A methionine on a helix of the target, a DUF4160 domain-containing protein from Sphingomonas, lies at the heart of this binding site, with several side chains of the starting nanobody gathered around it.

Target sequence: MPTVLRLHGLRFMIFLDDHAPAHVHVFGDGEAKVEIGGDGRSPRMIYAEGLSGAMQRRALAAVAQNQTMLLMKWVEIHDRAD

Starting nanobody (VHH): QVQLVETGGGLVQPGGSLRLSCTASGFISINSLEYWVRQAPGKGLEWLSGILVISGDPSYARSVKGRFTISRDNAKNTLYLQMNSLQPDDTAVYFCVKVDFLRPSGGYLFYWGQGTQVTVSS

Here is the predicted structure of the unmutated complex.
């Protein structure tokens, strides 16, 4: 399965998705969708439901702290070797 | 178009070190992710380490963290992988990859080097 990071009780997942820009799904007590960024831009919350403001900030911080790894995983999932 | 040329591969003894280089030429965007992957005999691709060119922030796979260091010389458009404490399991063809982020579409362009062989053996 596409879990790429676990932190603070949150699961970060990258699904097979051919739509840019690169994003990650976050699951905990609720769920969120976070644009990863990576062109000099910070991560951005696209959607959140059932996550407290504190958990949303943790999700954004986690993505920011792991931006390069998450982008590599997103690229790996969408750039399959033959 | 961008061309990537890898150098620095070869034969080393266990515990040895190598530095791989990957030089980009052509129309070079700094709005990109650059990374190293390897393919061991009979296995799939394994990503190792990557760097965002603008921020310079690196990331490492757990299997190589502490042994490998990624870096970039921005003036030369050259990506490096310093590999220390090499073991036979590190034997593989190593590739550099450059991913340009396209604006405003949000798409991506992928460029691959030809690969360089690293062999760790007694």
């Amino acid at each position: 399965m596409p879990t790429v990071l676990r932190l603070h009780g949150l699961r970060f997942m990258i699904f097979l998705d051919d739509h840019a820009p690169a994003h990650v799904h976050v699951f905990g007590d609720g769920e969120a969708k976070v644009e990863i960024g990576g062109d000099g831009r910070s991560p951005r919350m696209i959607y959140a439901e059932g996550l407290s403001g504190a958990m949303q900030r943790r999700a954004l911080a986690a993505v920011a702290q792991n931006q390069t790894m998450l982008l590599m995983k997103w690229v790996e999932i969408h750039d399959r070797a033959d | 178009q961008v061309q990537l040329v890898e150098t620095g591969g070869g034969l080393v003894q266990p515990g040895g070190s190598l530095r791989l280089s990957c030089t980009a030429s052509g129309f070079i965007s700094i709005n990109s992710l650059e990374y190293w992957v390897r393919q061991a005999p009979g296995k799939g691709l394994e990503w190792l380490s990557g760097i965002l060119v603008i921020s310079g922030d690196p990331s490492y796979a757990r299997s190589v963290k502490g042994r490998f260091t990624i870096s970039r010389d921005n003036a030369k458009n050259t990506l490096y992988l310093q590999m220390n404490s090499l073991q036979p399991d590190d034997t593989a063809v190593y590739f550099c990859v450059k991913v340009d982020f396209l604006r405003p579409s949000g798409g991506y362009l992928f460029y691959w080097g030809q690969g360089t062989q690293v062999t760790v053996s007694s």

All structures and outcomes here are computed, and none has been checked by experiment. Residues are numbered sequentially along each chain, without an antibody numbering scheme.

The methionine is target M72, and it meets binder L33 and Y35 from CDR1 and W47 from the framework. The binder's CDR2 covers target T68, M69 and L71, while CDR3 reaches W74, V75 and D79. All three CDRs also touch D39 in a target loop. This nanobody is the first working design, and each variant is made from, and compared with, the working design of the moment.

What does G50H, in the binder's CDR2, do? It is predicted to diminish binding. G50 only grazes target T68 and M72, and the histidine variant cannot be placed reliably on the target. A ring may not fit so close to the helix, and G50 stays.

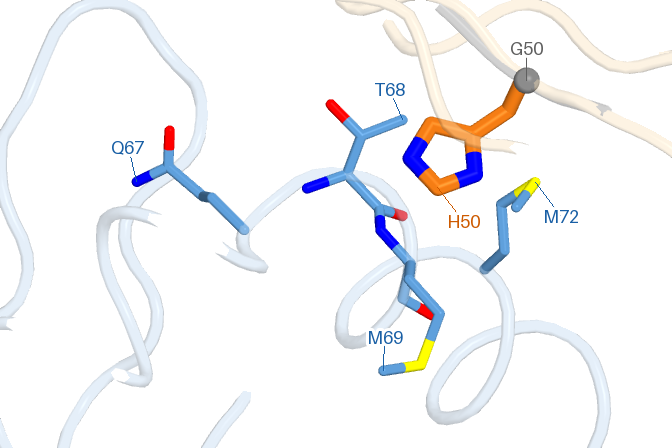
G50H laid onto the earlier design's pose, with the old side chain gray, the new one orange, and target Q67, T68, M69 and M72 blue. Only one of the repeated predictions is pictured each time, with dashes for its possible hydrogen bonds; a bond that most other predictions lack is treated as absent in the text.

How does L52R, also in CDR2, fare? This variant is expected to be a weaker binder. L52 rests against target T68 and L71, whereas arginine yields no trustworthy pose. Its long, charged side chain probably suits this partly nonpolar spot poorly, and leucine is retained.

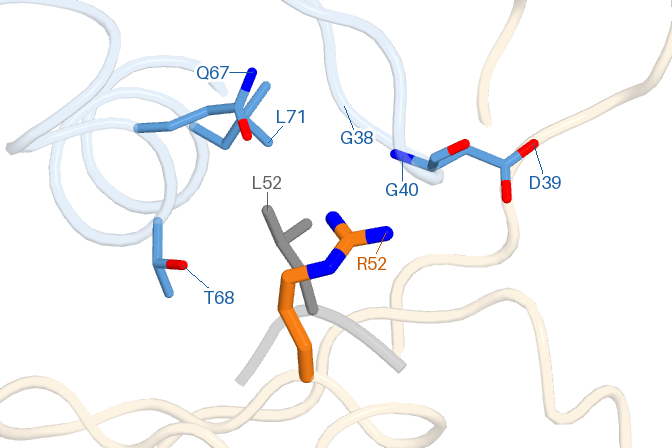
L52R near target G38, D39, G40, Q67, T68 and L71.

What follows when S59E puts an acid in CDR2? The predicted effect is negative, so the substitution is dropped. S59 lies against target T68 and M69, and the glutamate variant has no dependable placement. One plausible cost is pressing a charge onto an uncharged surface.

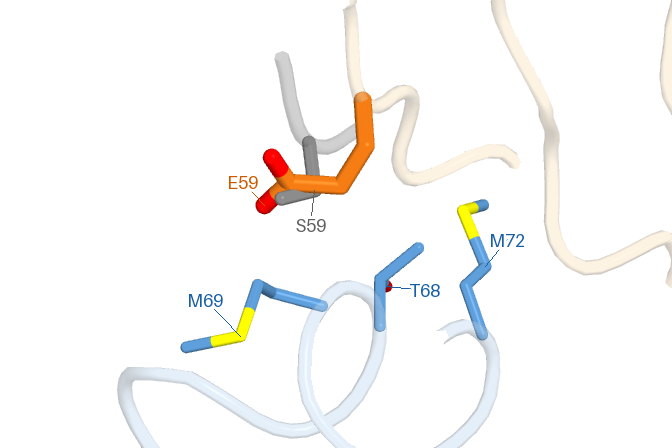
S59E beside target T68, M69 and M72.

In CDR3, what comes of trading a ring for a positive charge with F110K? The substitution is predicted to boost binding. F110 contacts target V75 and D79, and lysine keeps both contacts while adding a salt bridge to D79, the likely source of the gain. Elsewhere, binder F101 shifts from target D39 to L71, and binder Y108 loses its hydrogen bond to the backbone of target A22. K110 joins the working design.

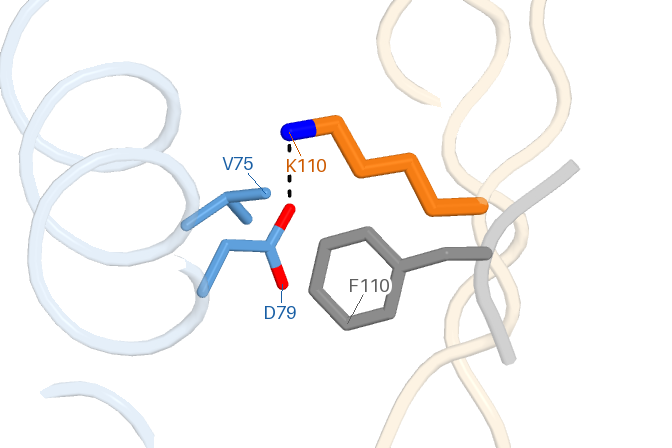
F110K with target V75 and D79.

What happens when F101A shortens a CDR3 side chain? The variant is inferior by the score. In the working design F101 leans on target L71, while alanine makes no lasting contact. Losing that hydrophobic cover probably explains the decline, and F101 is kept.

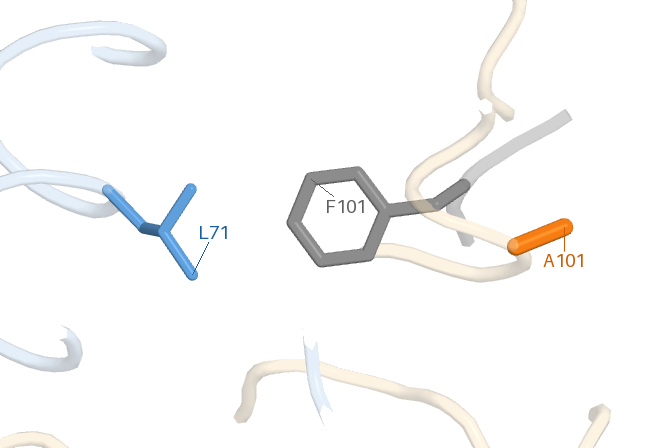
F101A next to target L71.

Does removing a CDR2 charge with D57N matter? The change is predicted to be tolerated, with no clear gain. D57 hydrogen-bonds to target T68 through both backbone and side chain, and asparagine retains only the backbone bond. The charge and the side-chain bond seem to contribute little on balance. The working design keeps D57.

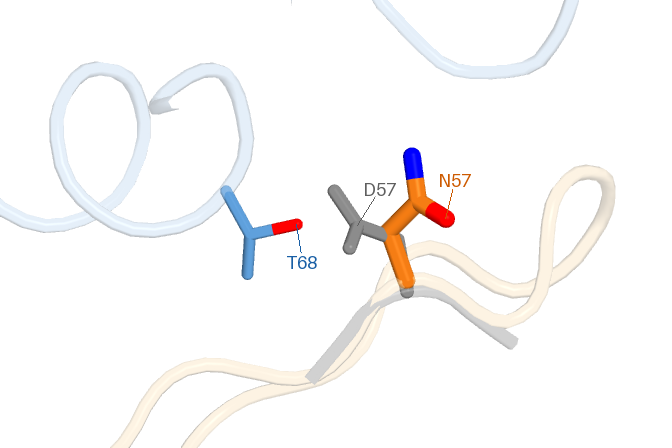
D57N next to target T68.

How does a large aromatic residue fare in CDR2, as S59W? It is predicted to be advantageous. Tryptophan preserves serine's contacts with target T68 and M69 and extends to M72, while binder W47 gains contact with target E76. Flexible methionines fit well against aromatic faces, which may be why this position favors a ring over glutamate. W59 is carried forward alongside K110.

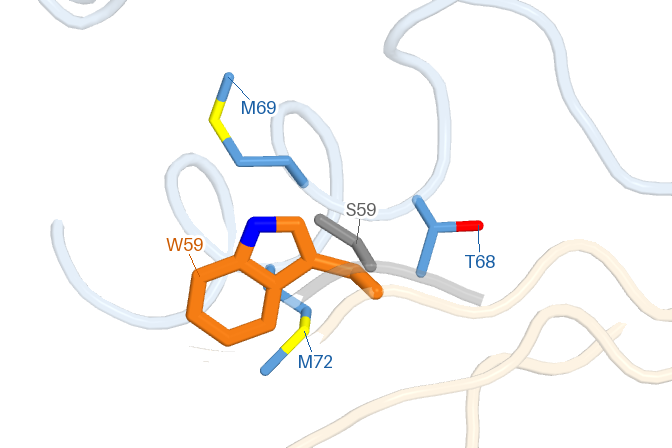
S59W with target T68, M69 and M72.

What is the effect of a smaller polar residue in CDR2, through D57S? Predicted binding is essentially unchanged. Serine holds the backbone hydrogen bond to target T68 and gives up the side-chain one, while binder I54 picks up target G40. Aspartate again looks replaceable, though with nothing gained it stays.

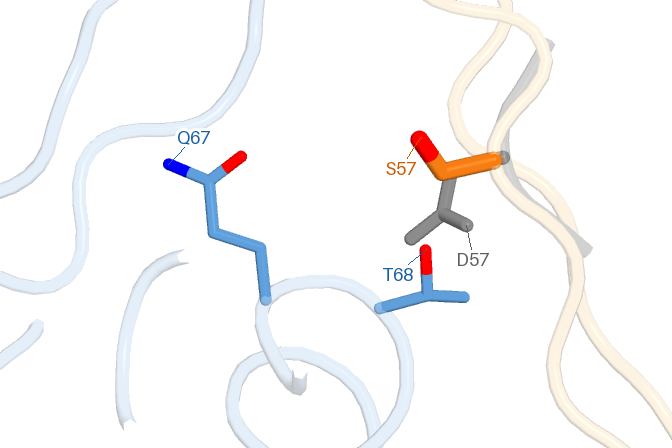
D57S beside target Q67 and T68.

What if L52Q makes the CDR2 leucine polar? The predicted effect is neutral. Leucine now sits against target Q67, T68 and L71. Glutamine still touches T68, loses L71, and hydrogen-bonds to Q67, T68 and the backbone of D39; binder Y108 also gains a bond to the backbone of target V75. These bonds may offset the lost packing, a trade that the longer, charged arginine apparently cannot make. L52 remains.

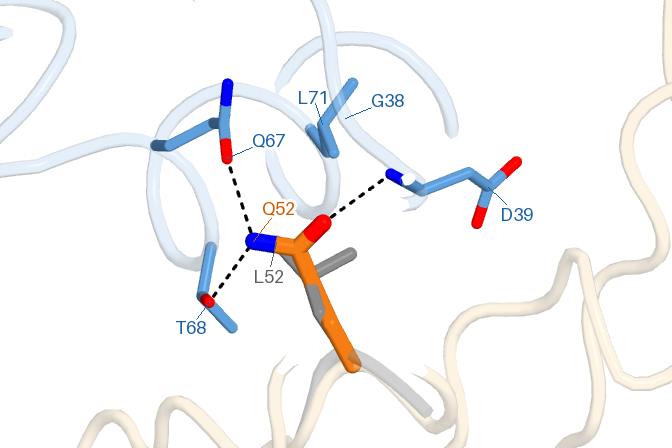
L52Q among target G38, D39, Q67, T68 and L71.

How does exchanging one CDR3 ring for another, Y108H, turn out? It is predicted to be damaging and is set aside. Both residues contact target V75, and histidine adds a hydrogen bond to target D79, so the contacts do not explain the loss. An extra hydrogen bond does not guarantee a better design.

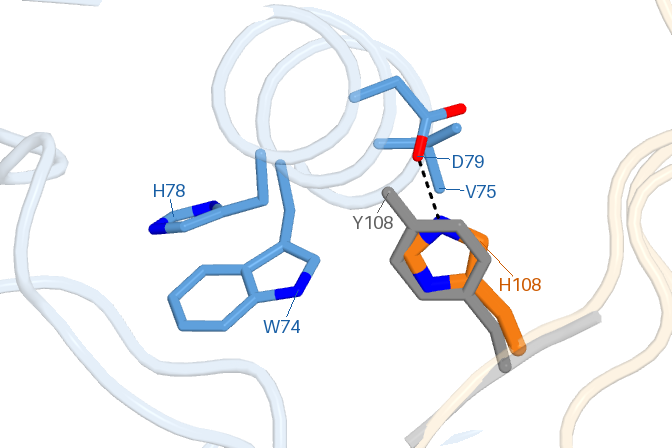
Y108H near target W74, V75, H78 and D79.

What does a longer amide do in CDR2, as D57Q? This variant is expected to be a stronger binder. Like aspartate, glutamine bonds to target T68 through backbone and side chain, but it also hydrogen-bonds to the target backbone at A64, Q67 and T68. Since the neutral asparagine and serine bring no gain, reach probably matters more than loss of charge. Q57 enters the working design.

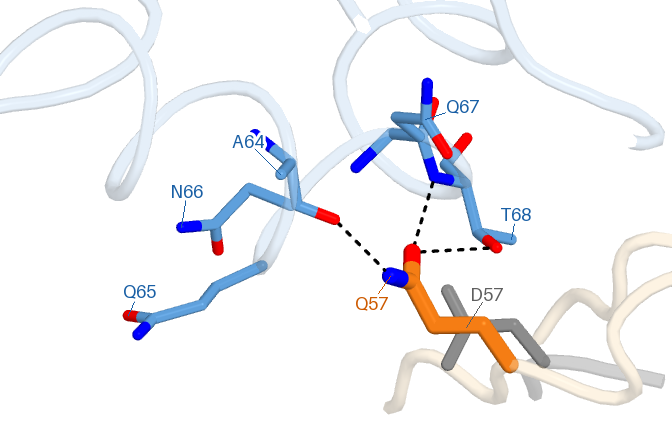
D57Q along target A64, Q65, N66, Q67 and T68.

Does the choice of CDR2 ring matter in W59Y? The two designs are about level by the score. Tyrosine covers target T68, M69 and M72 just as tryptophan does, suggesting that either aromatic face is enough. W59 stays in place.

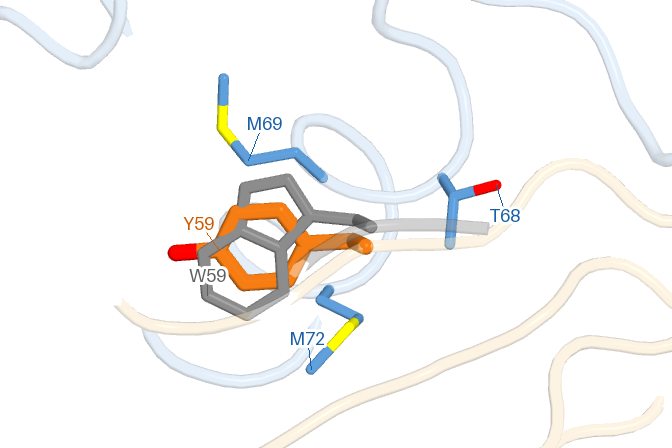
W59Y beside target T68, M69 and M72.

In CDR1, what results from Y35K? The predicted effect is strongly negative. Tyrosine and lysine both touch target M72, and the variant even adds contacts from binder Q57 to target T68 and from binder Y108 to target D79. Contacts alone therefore miss the cause, which may be the burial of a charge where a ring meets methionine. Y35 is retained.

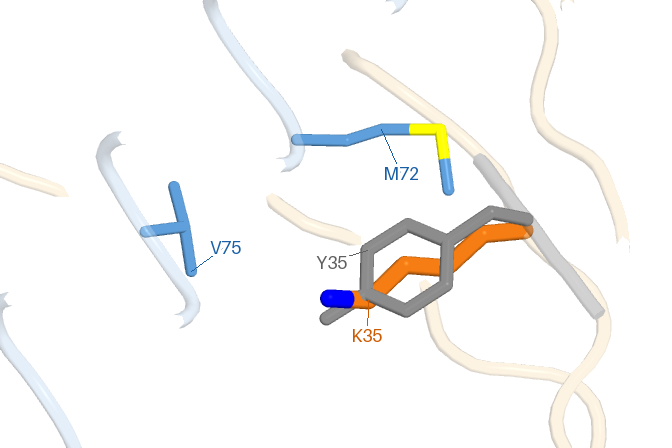
Y35K with target M72 and V75.

How does L33N, a polar CDR1 replacement of similar size, compare? It is expected to give a much weaker binder. L33 nestles against target L71 and M72, while asparagine merely brushes D39 and L71, and binder L52 loses target Q67 and L71. Binder Y35 gains hydrogen bonds to the target backbone at T68 and M72, and binder F101 reaches target V75, but these apparently cannot replace the hydrophobic fit. L33 is kept.

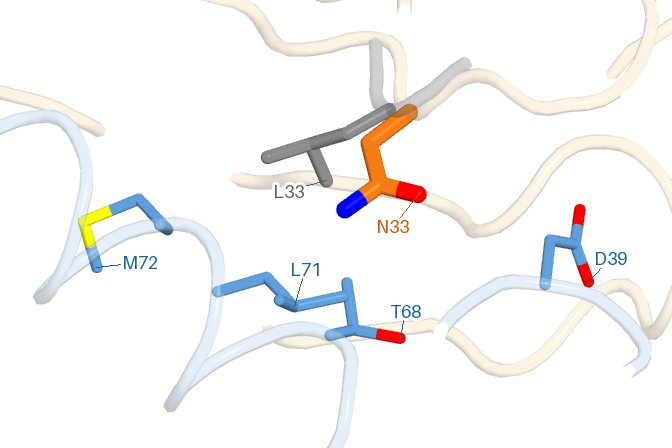
L33N among target D39, T68, L71 and M72.

What happens when K110G removes a CDR3 side chain? It is predicted to diminish binding. Lysine lies along target V75 and D79 and pairs with the latter's charge, whereas glycine has no persistent contact. This supports the inference that lysine contributes directly, beyond simply removing phenylalanine's bulk, and K110 stays.

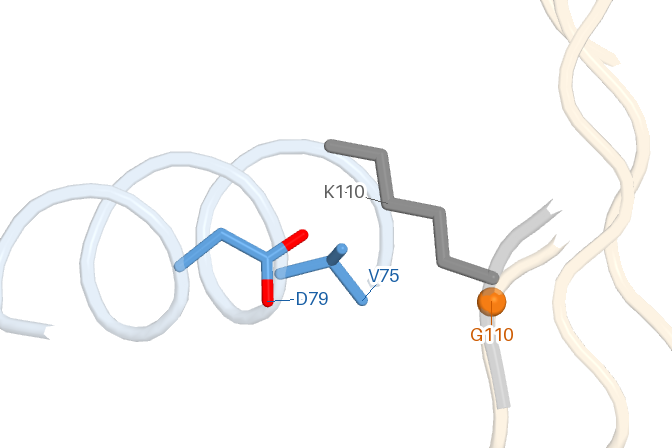
K110G beside target V75 and D79.

What does Y108T, which keeps a hydroxyl in CDR3 without the ring, do? The variant is inferior by the score. Tyrosine reaches target V75, but threonine has no stable contact with the target. Together with the histidine result, this suggests that the position prefers a large aromatic side chain, and Y108 remains.

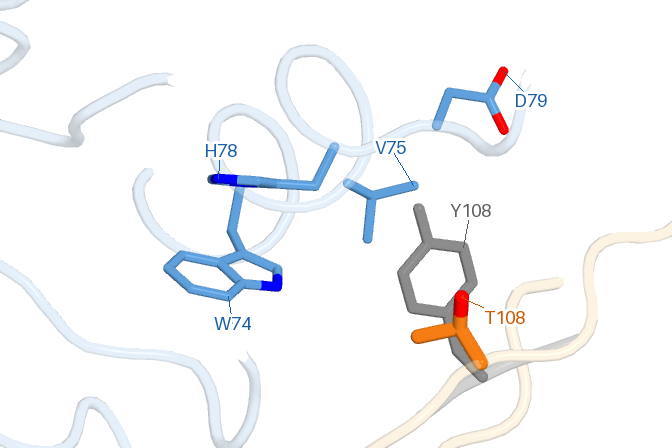
Y108T near target W74, V75, H78 and D79.

The best design overall carries F110K, S59W and D57Q. It is far superior to the starting nanobody by the score, and its interface is predicted with moderate confidence.

Final sequence: QVQLVETGGGLVQPGGSLRLSCTASGFISINSLEYWVRQAPGKGLEWLSGILVISGQPWYARSVKGRFTISRDNAKNTLYLQMNSLQPDDTAVYFCVKVDFLRPSGGYLKYWGQGTQVTVSS

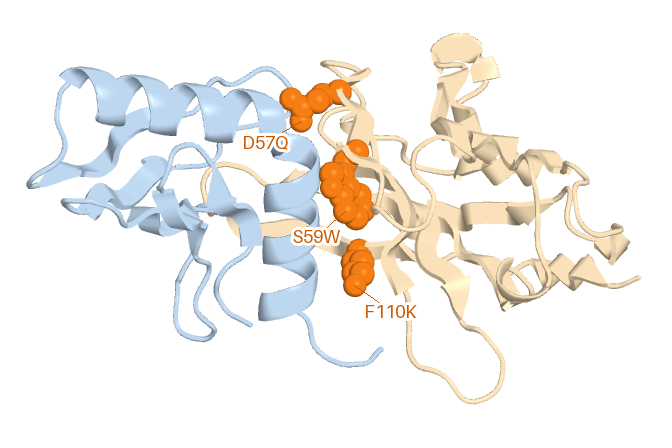
The final complex, with the target pale blue, the binder pale orange, and the substituted side chains Q57, W59 and K110 as orange spheres.

The predictions favor a binder that covers the target's helical strip of M69, L71, M72 and V75 with hydrophobic and aromatic side chains. Binder L33 and Y35 appear central, supported by F101, Y108 and either tryptophan or tyrosine at position 59. Around that core, they favor polar groups that reach a specific partner: binder Q57 for the target backbone near T68, and binder K110 for target D79. Binder position 52 accepts leucine or glutamine.

In the binder, the predictions argue against lysine at 35, arginine at 52 and glutamate at 59, all of which bring charge toward uncharged parts of the helix. They also disfavor histidine in place of G50, asparagine in place of L33, and smaller side chains at 101, 108 or 110.